The surface of Actinomycetes acylphosphatase that this nanobody covered was formed mainly by a helix and the strand lying beside it. It mixed acidic side chains with small hydrophobic ones, a histidine and a tryptophan. All structures and binding outcomes here were computed, not measured.

Target sequence: MATLTSPAMGRGSASPPAACRRLATLPGVESKKVTVSGRVQGVYFRDTCRRMALAAGVRGWVRNRPDGTVQALFEGEPDAVEQMVAWAHTGPPQAAVSAVEVTSVPASDPVGFRVVG

Starting nanobody sequence: EVQLVESGGGVVQPGRSLRLSCAASGFIFSDYDMHWVRQAPGKGLEWIGNITIDGRTYYNPSLKSLVTISRDDSTNTLYLQMNSLRAEDTAIYYCARVEVVYSGDTTRYITKSWGKGTLVTVSS

Predicted complex (target, then binder):
Amino acid sequence: MATLTSPAMGRGSASPPAACRRLATLPGVESKKVTVSGRVQGVYFRDTCRRMALAAGVRGWVRNRPDGTVQALFEGEPDAVEQMVAWAHTGPPQAAVSAVEVTSVPASDPVGFRVVG
Amino acid sequence: EVQLVESGGGVVQPGRSLRLSCAASGFIFSDYDMHWVRQAPGKGLEWIGNITIDGRTYYNPSLKSLVTISRDDSTNTLYLQMNSLRAEDTAIYYCARVEVVYSGDTTRYITKSWGKGTLVTVSS
């Protein structure tokens, strides 16, 4: 995969665009879908993810996918969601994470945090 | 070539503090979020926390009262301050760089570069 395909360059952590004042008036909810690749199934990823999310106050879900990845939705306070995304780079001790894809998605108001597959 | 060299480990008594350093070279340090992870004997890697390019920090909830991550972009150095050390904090501590690719709303984190680690032994 080509890692760069456009003039819009990556800036390491574009997450706090200080110039966007309208973000300060939003409800303070962030929702991110995360896909984790590597040796990530059969290593207690989903269970550990749920425990971490509940401790952080993050709502959503986590599932194993048929292609061998783990997919999750993290929704909640921005700093709590970013903490879950940062943790996912390492995962539980038995995992060997090789890649994490993160996509911002509209809030869906999930109830609690559930393992759904 | 990317190099990450951790230092500052050693034998310390329980309850003491220790500051670890990670010297970075071979890339523009200020352009990357950086992570600390550790590996206790017989265990896998445990995420400690990260620091973003704009200085925001996120921590493993089980450790956040005990650790502080900082960076000095003028010296290309990442730091981990650990306080109130316990025997279970005995581990090899690694700094890591994560590659990031942005495409619209999608961010892909794909390559990690690791240091060789520095051993911290907490023992009376």

Numbering ran sequentially along each chain, not by an antibody scheme. In the starting model, the binder's His35 (CDR1), Tyr58 (CDR2), and framework residues Trp47 and Pro61 lay against the target helix between Asp79 and Thr90. Binder residues 106 to 109 of CDR3 ran alongside the target strand from Val100 to Thr103. The binder's Ile53, Val101 and Tyr102 also touched the target's N-terminal stretch. Each design added one mutation to the incumbent, the best design so far, and was compared with it.

When Tyr109 to Gly went into the binder's CDR3, predicted affinity fell sharply. The tyrosine had rested against target His89, Val100 and Val102, spanning helix and strand, while its backbone hydrogen-bonded to that of Val100. The glycine design could not be placed reliably on the target. Removing the ring and loosening the backbone were both plausible causes.

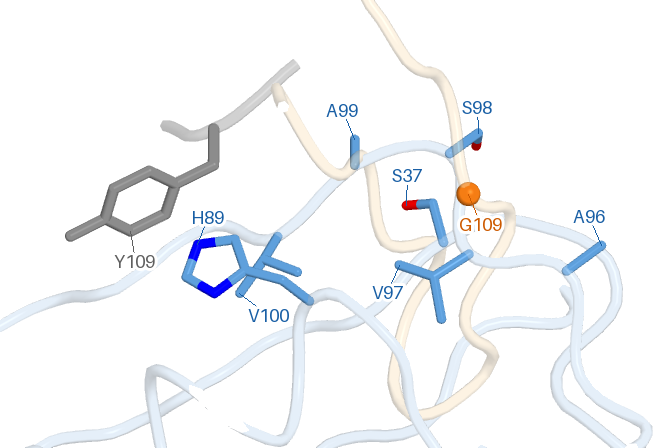
Tyr109 to Gly, overlaid on the earlier pose near target His89 and Val100, with the old side chain gray, the new residue orange and target residues blue. Here and below, any dashes link polar atoms that lie close in one sampled model; the text follows the consensus of the predictions, so the two can differ.

The Arg56 to His design, mutated in CDR2, looked like neither a better nor a worse binder than the incumbent in the prediction. Neither side chain held a consistent contact with the target, although the pose moved. The starting design stayed the incumbent.

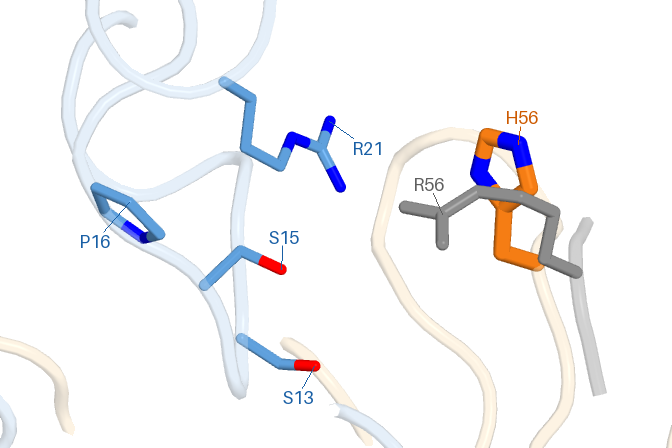
Arg56 to His, with target Ser13, Ser15, Pro16 and Arg21.

What Ile110 to Thr in CDR3 did to predicted binding was improve it. The isoleucine had only grazed target Thr3, Ser98 and Ala99, whereas the threonine settled against Ala99 in a shifted pose. Threonine keeps the branched shape that suits an extended backbone, and being smaller and more polar it may have fitted more easily beside the strand. This design became the incumbent.

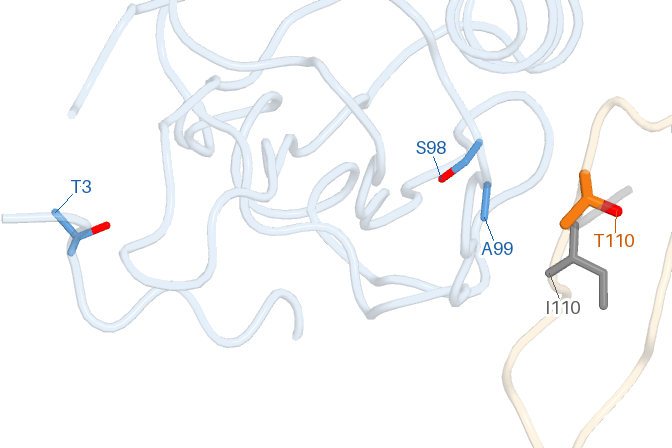
Ile110 to Thr, with target Thr3, Ser98 and Ala99.

Next came Tyr102 to Arg in the binder's CDR3, and the predicted call was greatly enhanced binding. In the incumbent, the tyrosine no longer held its starting contacts with the target's N-terminal stretch, and the arginine found no lasting partner either. Binder Thr106 and Thr110 even lost their packing against target Glu101 and Ala99, respectively, so the contacts did not explain the gain. The mutation was carried forward with Thr110.

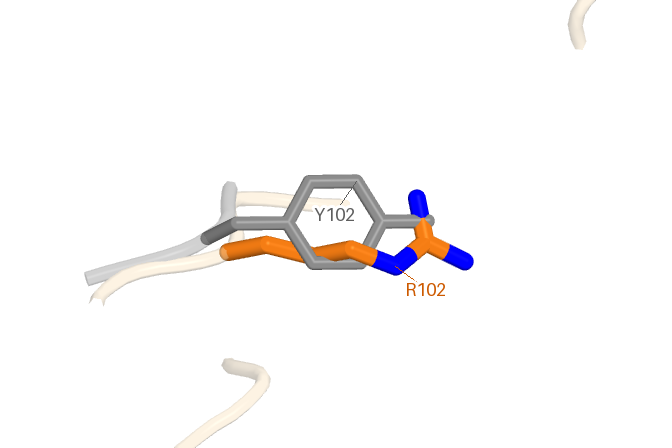
Tyr102 to Arg, with the old binder laid onto the new pose and no target residue near enough to draw.

As modelled, Arg108 to His in CDR3 was a large loss for binding. The arginine had lain against target Glu101 and formed a salt bridge with it. Histidine still touched Glu101 and hydrogen-bonded to it, and binder Thr106 gained packing there. A shorter, mostly neutral side chain probably could not replace the charge pairing.

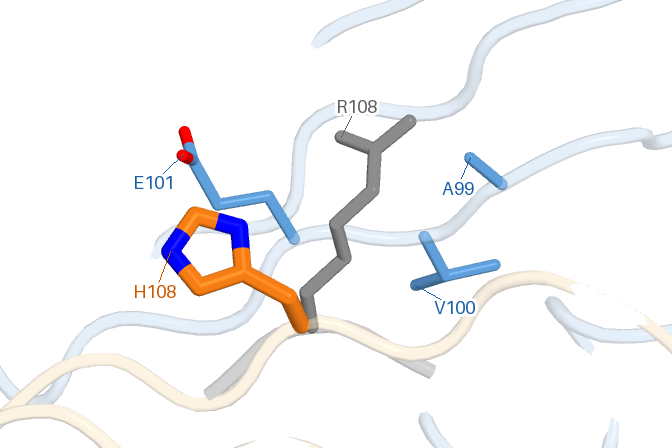
Arg108 to His, with target Ala99, Val100 and Glu101.

The computed verdict on binder Tyr109 to Ile was much reduced binding. Isoleucine kept the contact with target His89 and the backbone hydrogen bond to Val100, but no longer packed against Val100 or Val102. Binder Thr110 regained target Ala99 without rescuing the design. Hydrophobicity alone seemed insufficient without the reach of the aromatic ring.

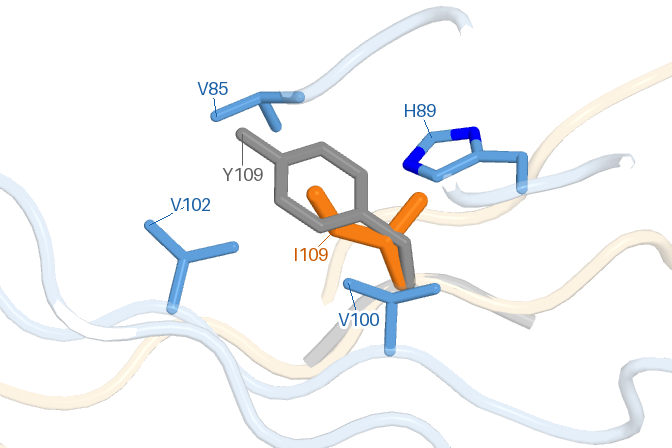
Tyr109 to Ile, with target Val85, His89, Val100 and Val102.

When Arg56 to Thr was put into the binder, predicted affinity fell. In the incumbent the arginine just brushed target Asp79, and the threonine made no persistent contact. A weak attraction to the acidic helix may have been lost, but histidine had been tolerated here in an earlier background, so the reason remained uncertain.

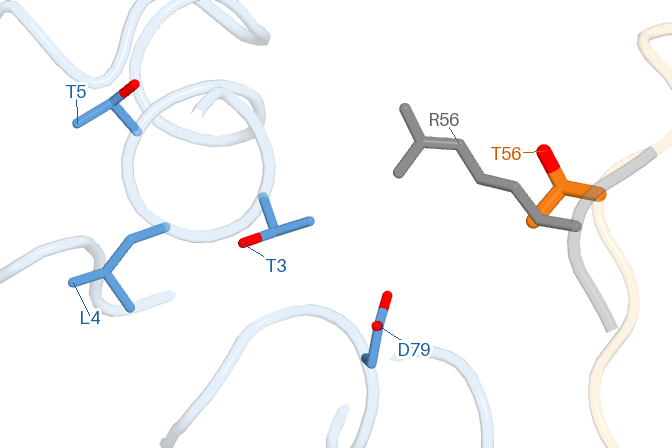
Arg56 to Thr, with target Thr3, Leu4, Thr5 and Asp79.

The Thr106 to Asn design, mutated in CDR3, looked like a far worse binder than the incumbent in the model. Both residues hydrogen-bonded to target Thr103, so the contacts left the drop unexplained. One possibility was that threonine's branched side chain helped keep this stretch of the loop extended.

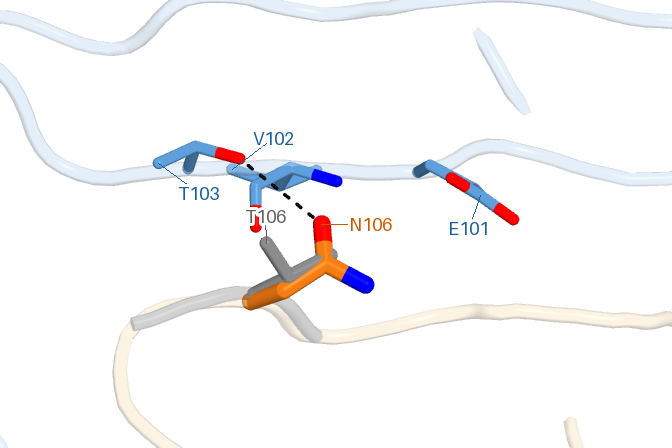
Thr106 to Asn, with target Glu101, Val102 and Thr103.

What binder Tyr109 to Arg did to predicted binding was reduce it severely. Arginine was long enough to touch target His89 and Val102, and the backbone bond to Val100 survived. Packing against Val100 disappeared, however, as did the contact between binder Pro61 and target Met52. A flexible, charged chain was probably a poor substitute for a flat ring beside the valines.

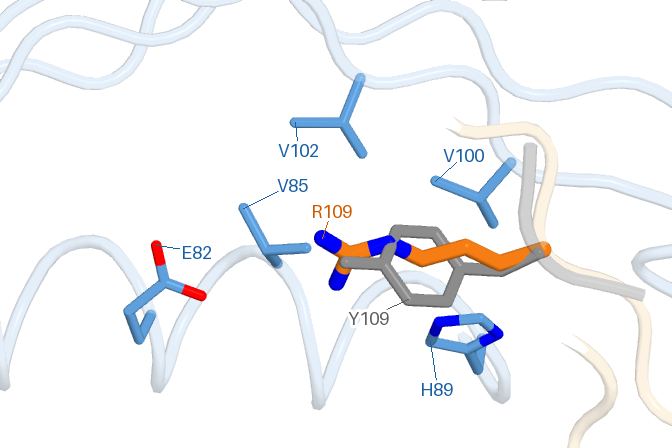
Tyr109 to Arg, with target Glu82, His89, Val100 and Val102.

For binder Tyr109 to Asn, the predicted call was much weaker binding. Like isoleucine, asparagine retained target His89 and the backbone bond to Val100 while giving up the packing against both valines. This suggested that backbone pairing needed support from a side chain that also covered the strand.

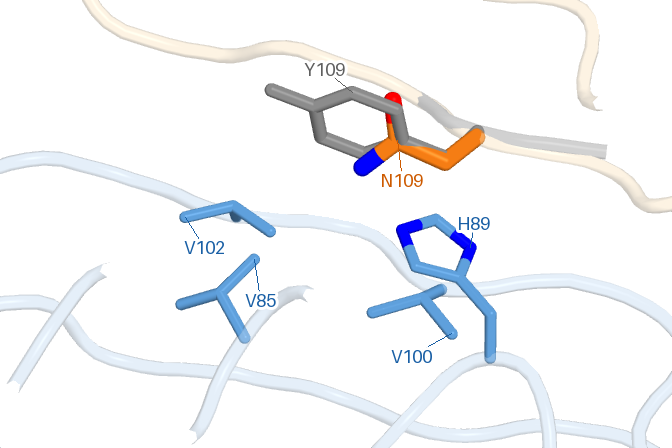
Tyr109 to Asn, with target Val85, His89, Val100 and Val102.

By the prediction, Tyr58 to Lys in CDR2 was a heavy loss for binding. The tyrosine had hydrogen-bonded to target Asp79 and lain across Asp79, Glu82 and Gln83 on the helix. The lysine design gave no dependable pose, so its contacts could not be read. A positive charge might have seemed suited to this acidic patch, but it apparently could not stand in for the ring and hydroxyl.

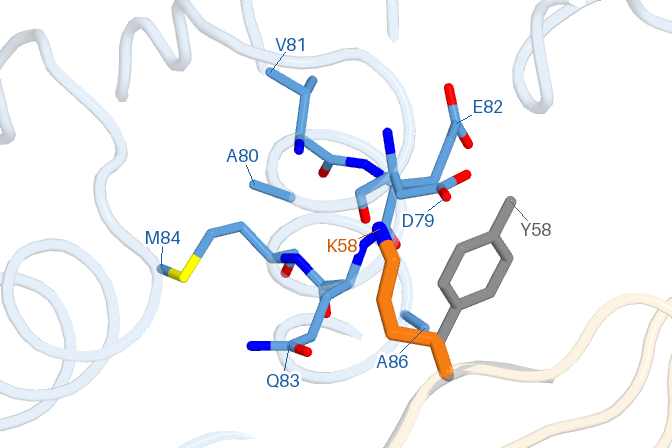
Tyr58 to Lys, overlaid on the earlier pose near target Asp79, Glu82 and Gln83.

The modelled verdict on binder Tyr58 to Leu was greatly reduced binding. Leucine stayed against target Glu82 and Gln83 but lost both the packing and the hydrogen bond at Asp79, probably because it is shorter and has no hydroxyl. A new salt bridge from binder Arg56 to target Glu82 did not make up the difference.

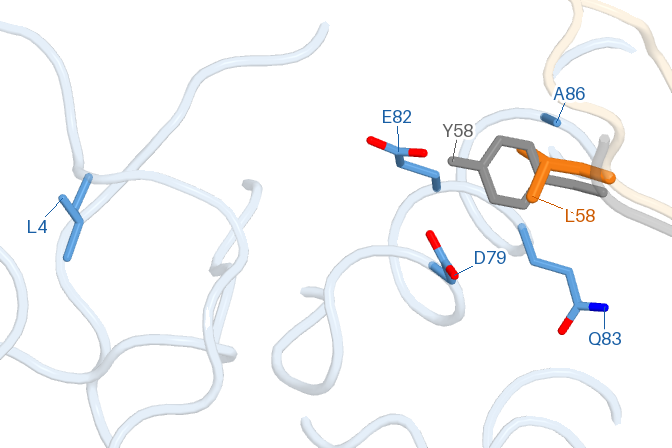
Tyr58 to Leu, with target Asp79, Glu82, Gln83 and Ala86.

When Phe29 to Leu went into the binder's CDR1, predicted affinity rose. Neither residue made a lasting contact with the target. Elsewhere, binder Thr106 regained its packing against target Glu101, and binder Thr110 against target Ala99. The effect was presumably indirect, perhaps through the way the loops sat on the nanobody's core. This design became the incumbent, keeping Thr110 and Arg102.

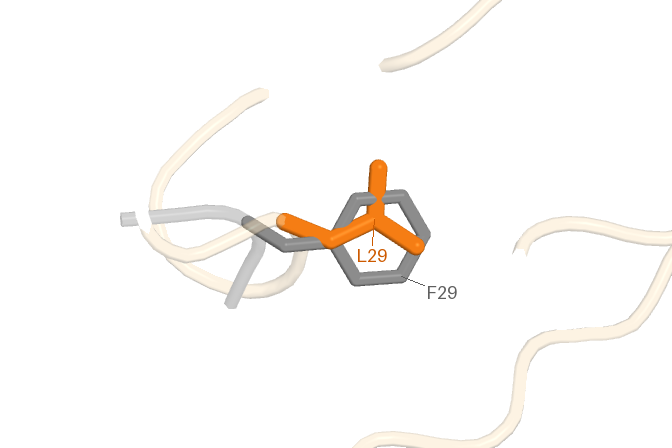
Phe29 to Leu, with no target residue near enough to draw.

The Thr111 to His design, mutated in CDR3, looked like a worse binder than the incumbent in the prediction. Threonine had only skimmed target His89, whereas histidine pressed against it and hydrogen-bonded to its backbone. The added contacts did not explain the decline, though crowding near binder Tyr109, which also used His89, was conceivable.

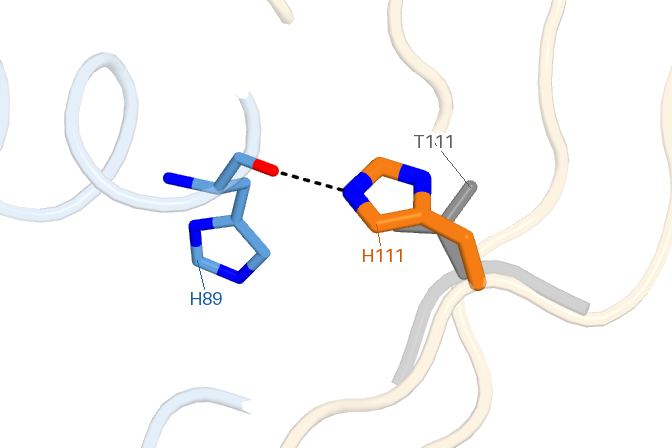
Thr111 to His, with target His89.

What binder Arg108 to Val did to computed binding was cut it sharply. Valine still touched target Glu101 but could offer the carboxylate neither a charge nor a side-chain hydrogen bond. As with histidine, the missing salt bridge was the likely cause.

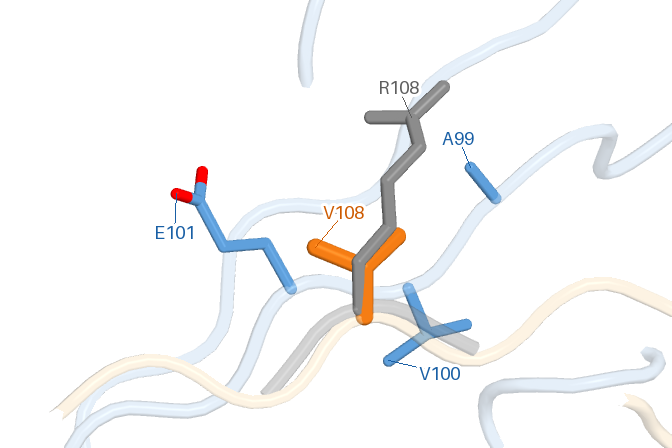
Arg108 to Val, with target Ala99, Val100 and Glu101.

On binder Arg108 to Asn, the predicted call was strongly reduced binding. Asparagine remained against target Glu101 without a salt bridge, and a new backbone hydrogen bond between binder Asp105 and target Ser104 did not compensate. Polarity alone appeared not to replace arginine's length and charge.

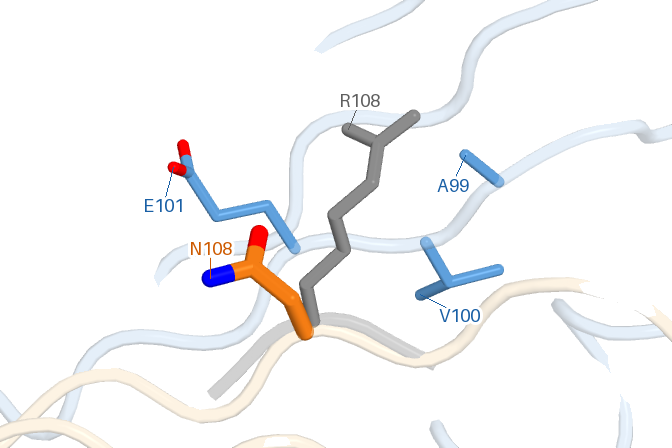
Arg108 to Asn, with target Ala99, Val100 and Glu101.

As computed, binder Tyr58 to Asn was a major loss for binding. Asparagine hydrogen-bonded to target Glu82 and touched Glu82 and Gln83, while binder Arg56 gained a salt bridge to Glu82. Like leucine, it lost target Asp79, which suggested that extra polar contacts at Glu82 were no match for tyrosine's span along the helix.

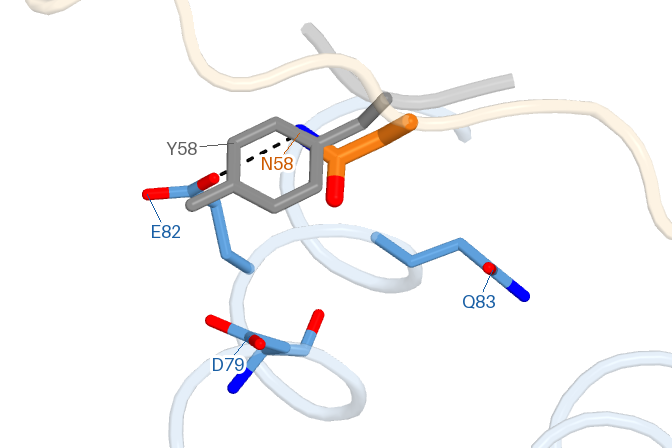
Tyr58 to Asn, with target Asp79, Glu82 and Gln83.

The best design overall carried Phe29 to Leu, Tyr102 to Arg and Ile110 to Thr. It was predicted to bind far better than the start, and its interface was modelled with confidence.

Final nanobody sequence: EVQLVESGGGVVQPGRSLRLSCAASGFILSDYDMHWVRQAPGKGLEWIGNITIDGRTYYNPSLKSLVTISRDDSTNTLYLQMNSLRAEDTAIYYCARVEVVRSGDTTRYTTKSWGKGTLVTVSS

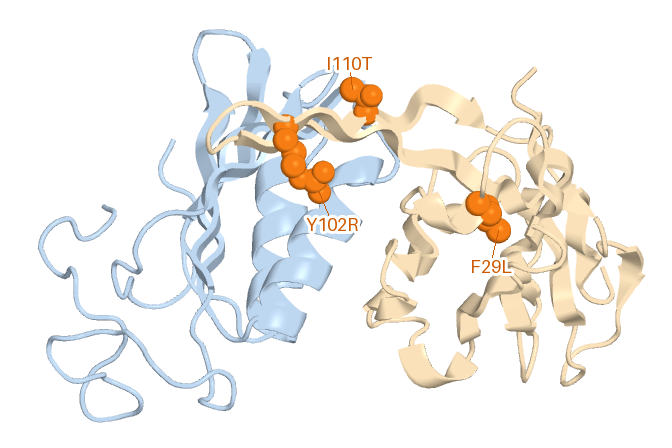
The whole final complex, with the target pale blue, the binder pale orange and the side chains that differ from the start as orange spheres.

The predictions favored a binder that held the target's helix and strand together. On the helix, they preferred tyrosine at binder position 58, with its ring over target Glu82 and Gln83 and a hydrogen bond to Asp79. Along the strand, they preferred binder Thr106 at target Thr103, binder Arg108 paired with target Glu101, and a small threonine at binder position 110 against target Ala99. Binder Tyr109 linked the two elements by covering target His89, Val100 and Val102. The binder's His35, Trp47, Pro61 and Val98 also lay on the helix, and its Thr107 paired backbones with target Val102, but none of these was varied.

Away from the steady contacts, the predictions favored Leu29 and Arg102 in the binder, for reasons that stayed unclear, and disfavored threonine at 56. The changes to avoid were replacing the interface tyrosines 58 and 109 with smaller or charged residues, removing the charge at 108, and putting asparagine at 106 or histidine at 111. New hydrogen bonds or salt bridges nearby never offset the predicted cost of losing Tyr58 or Arg108.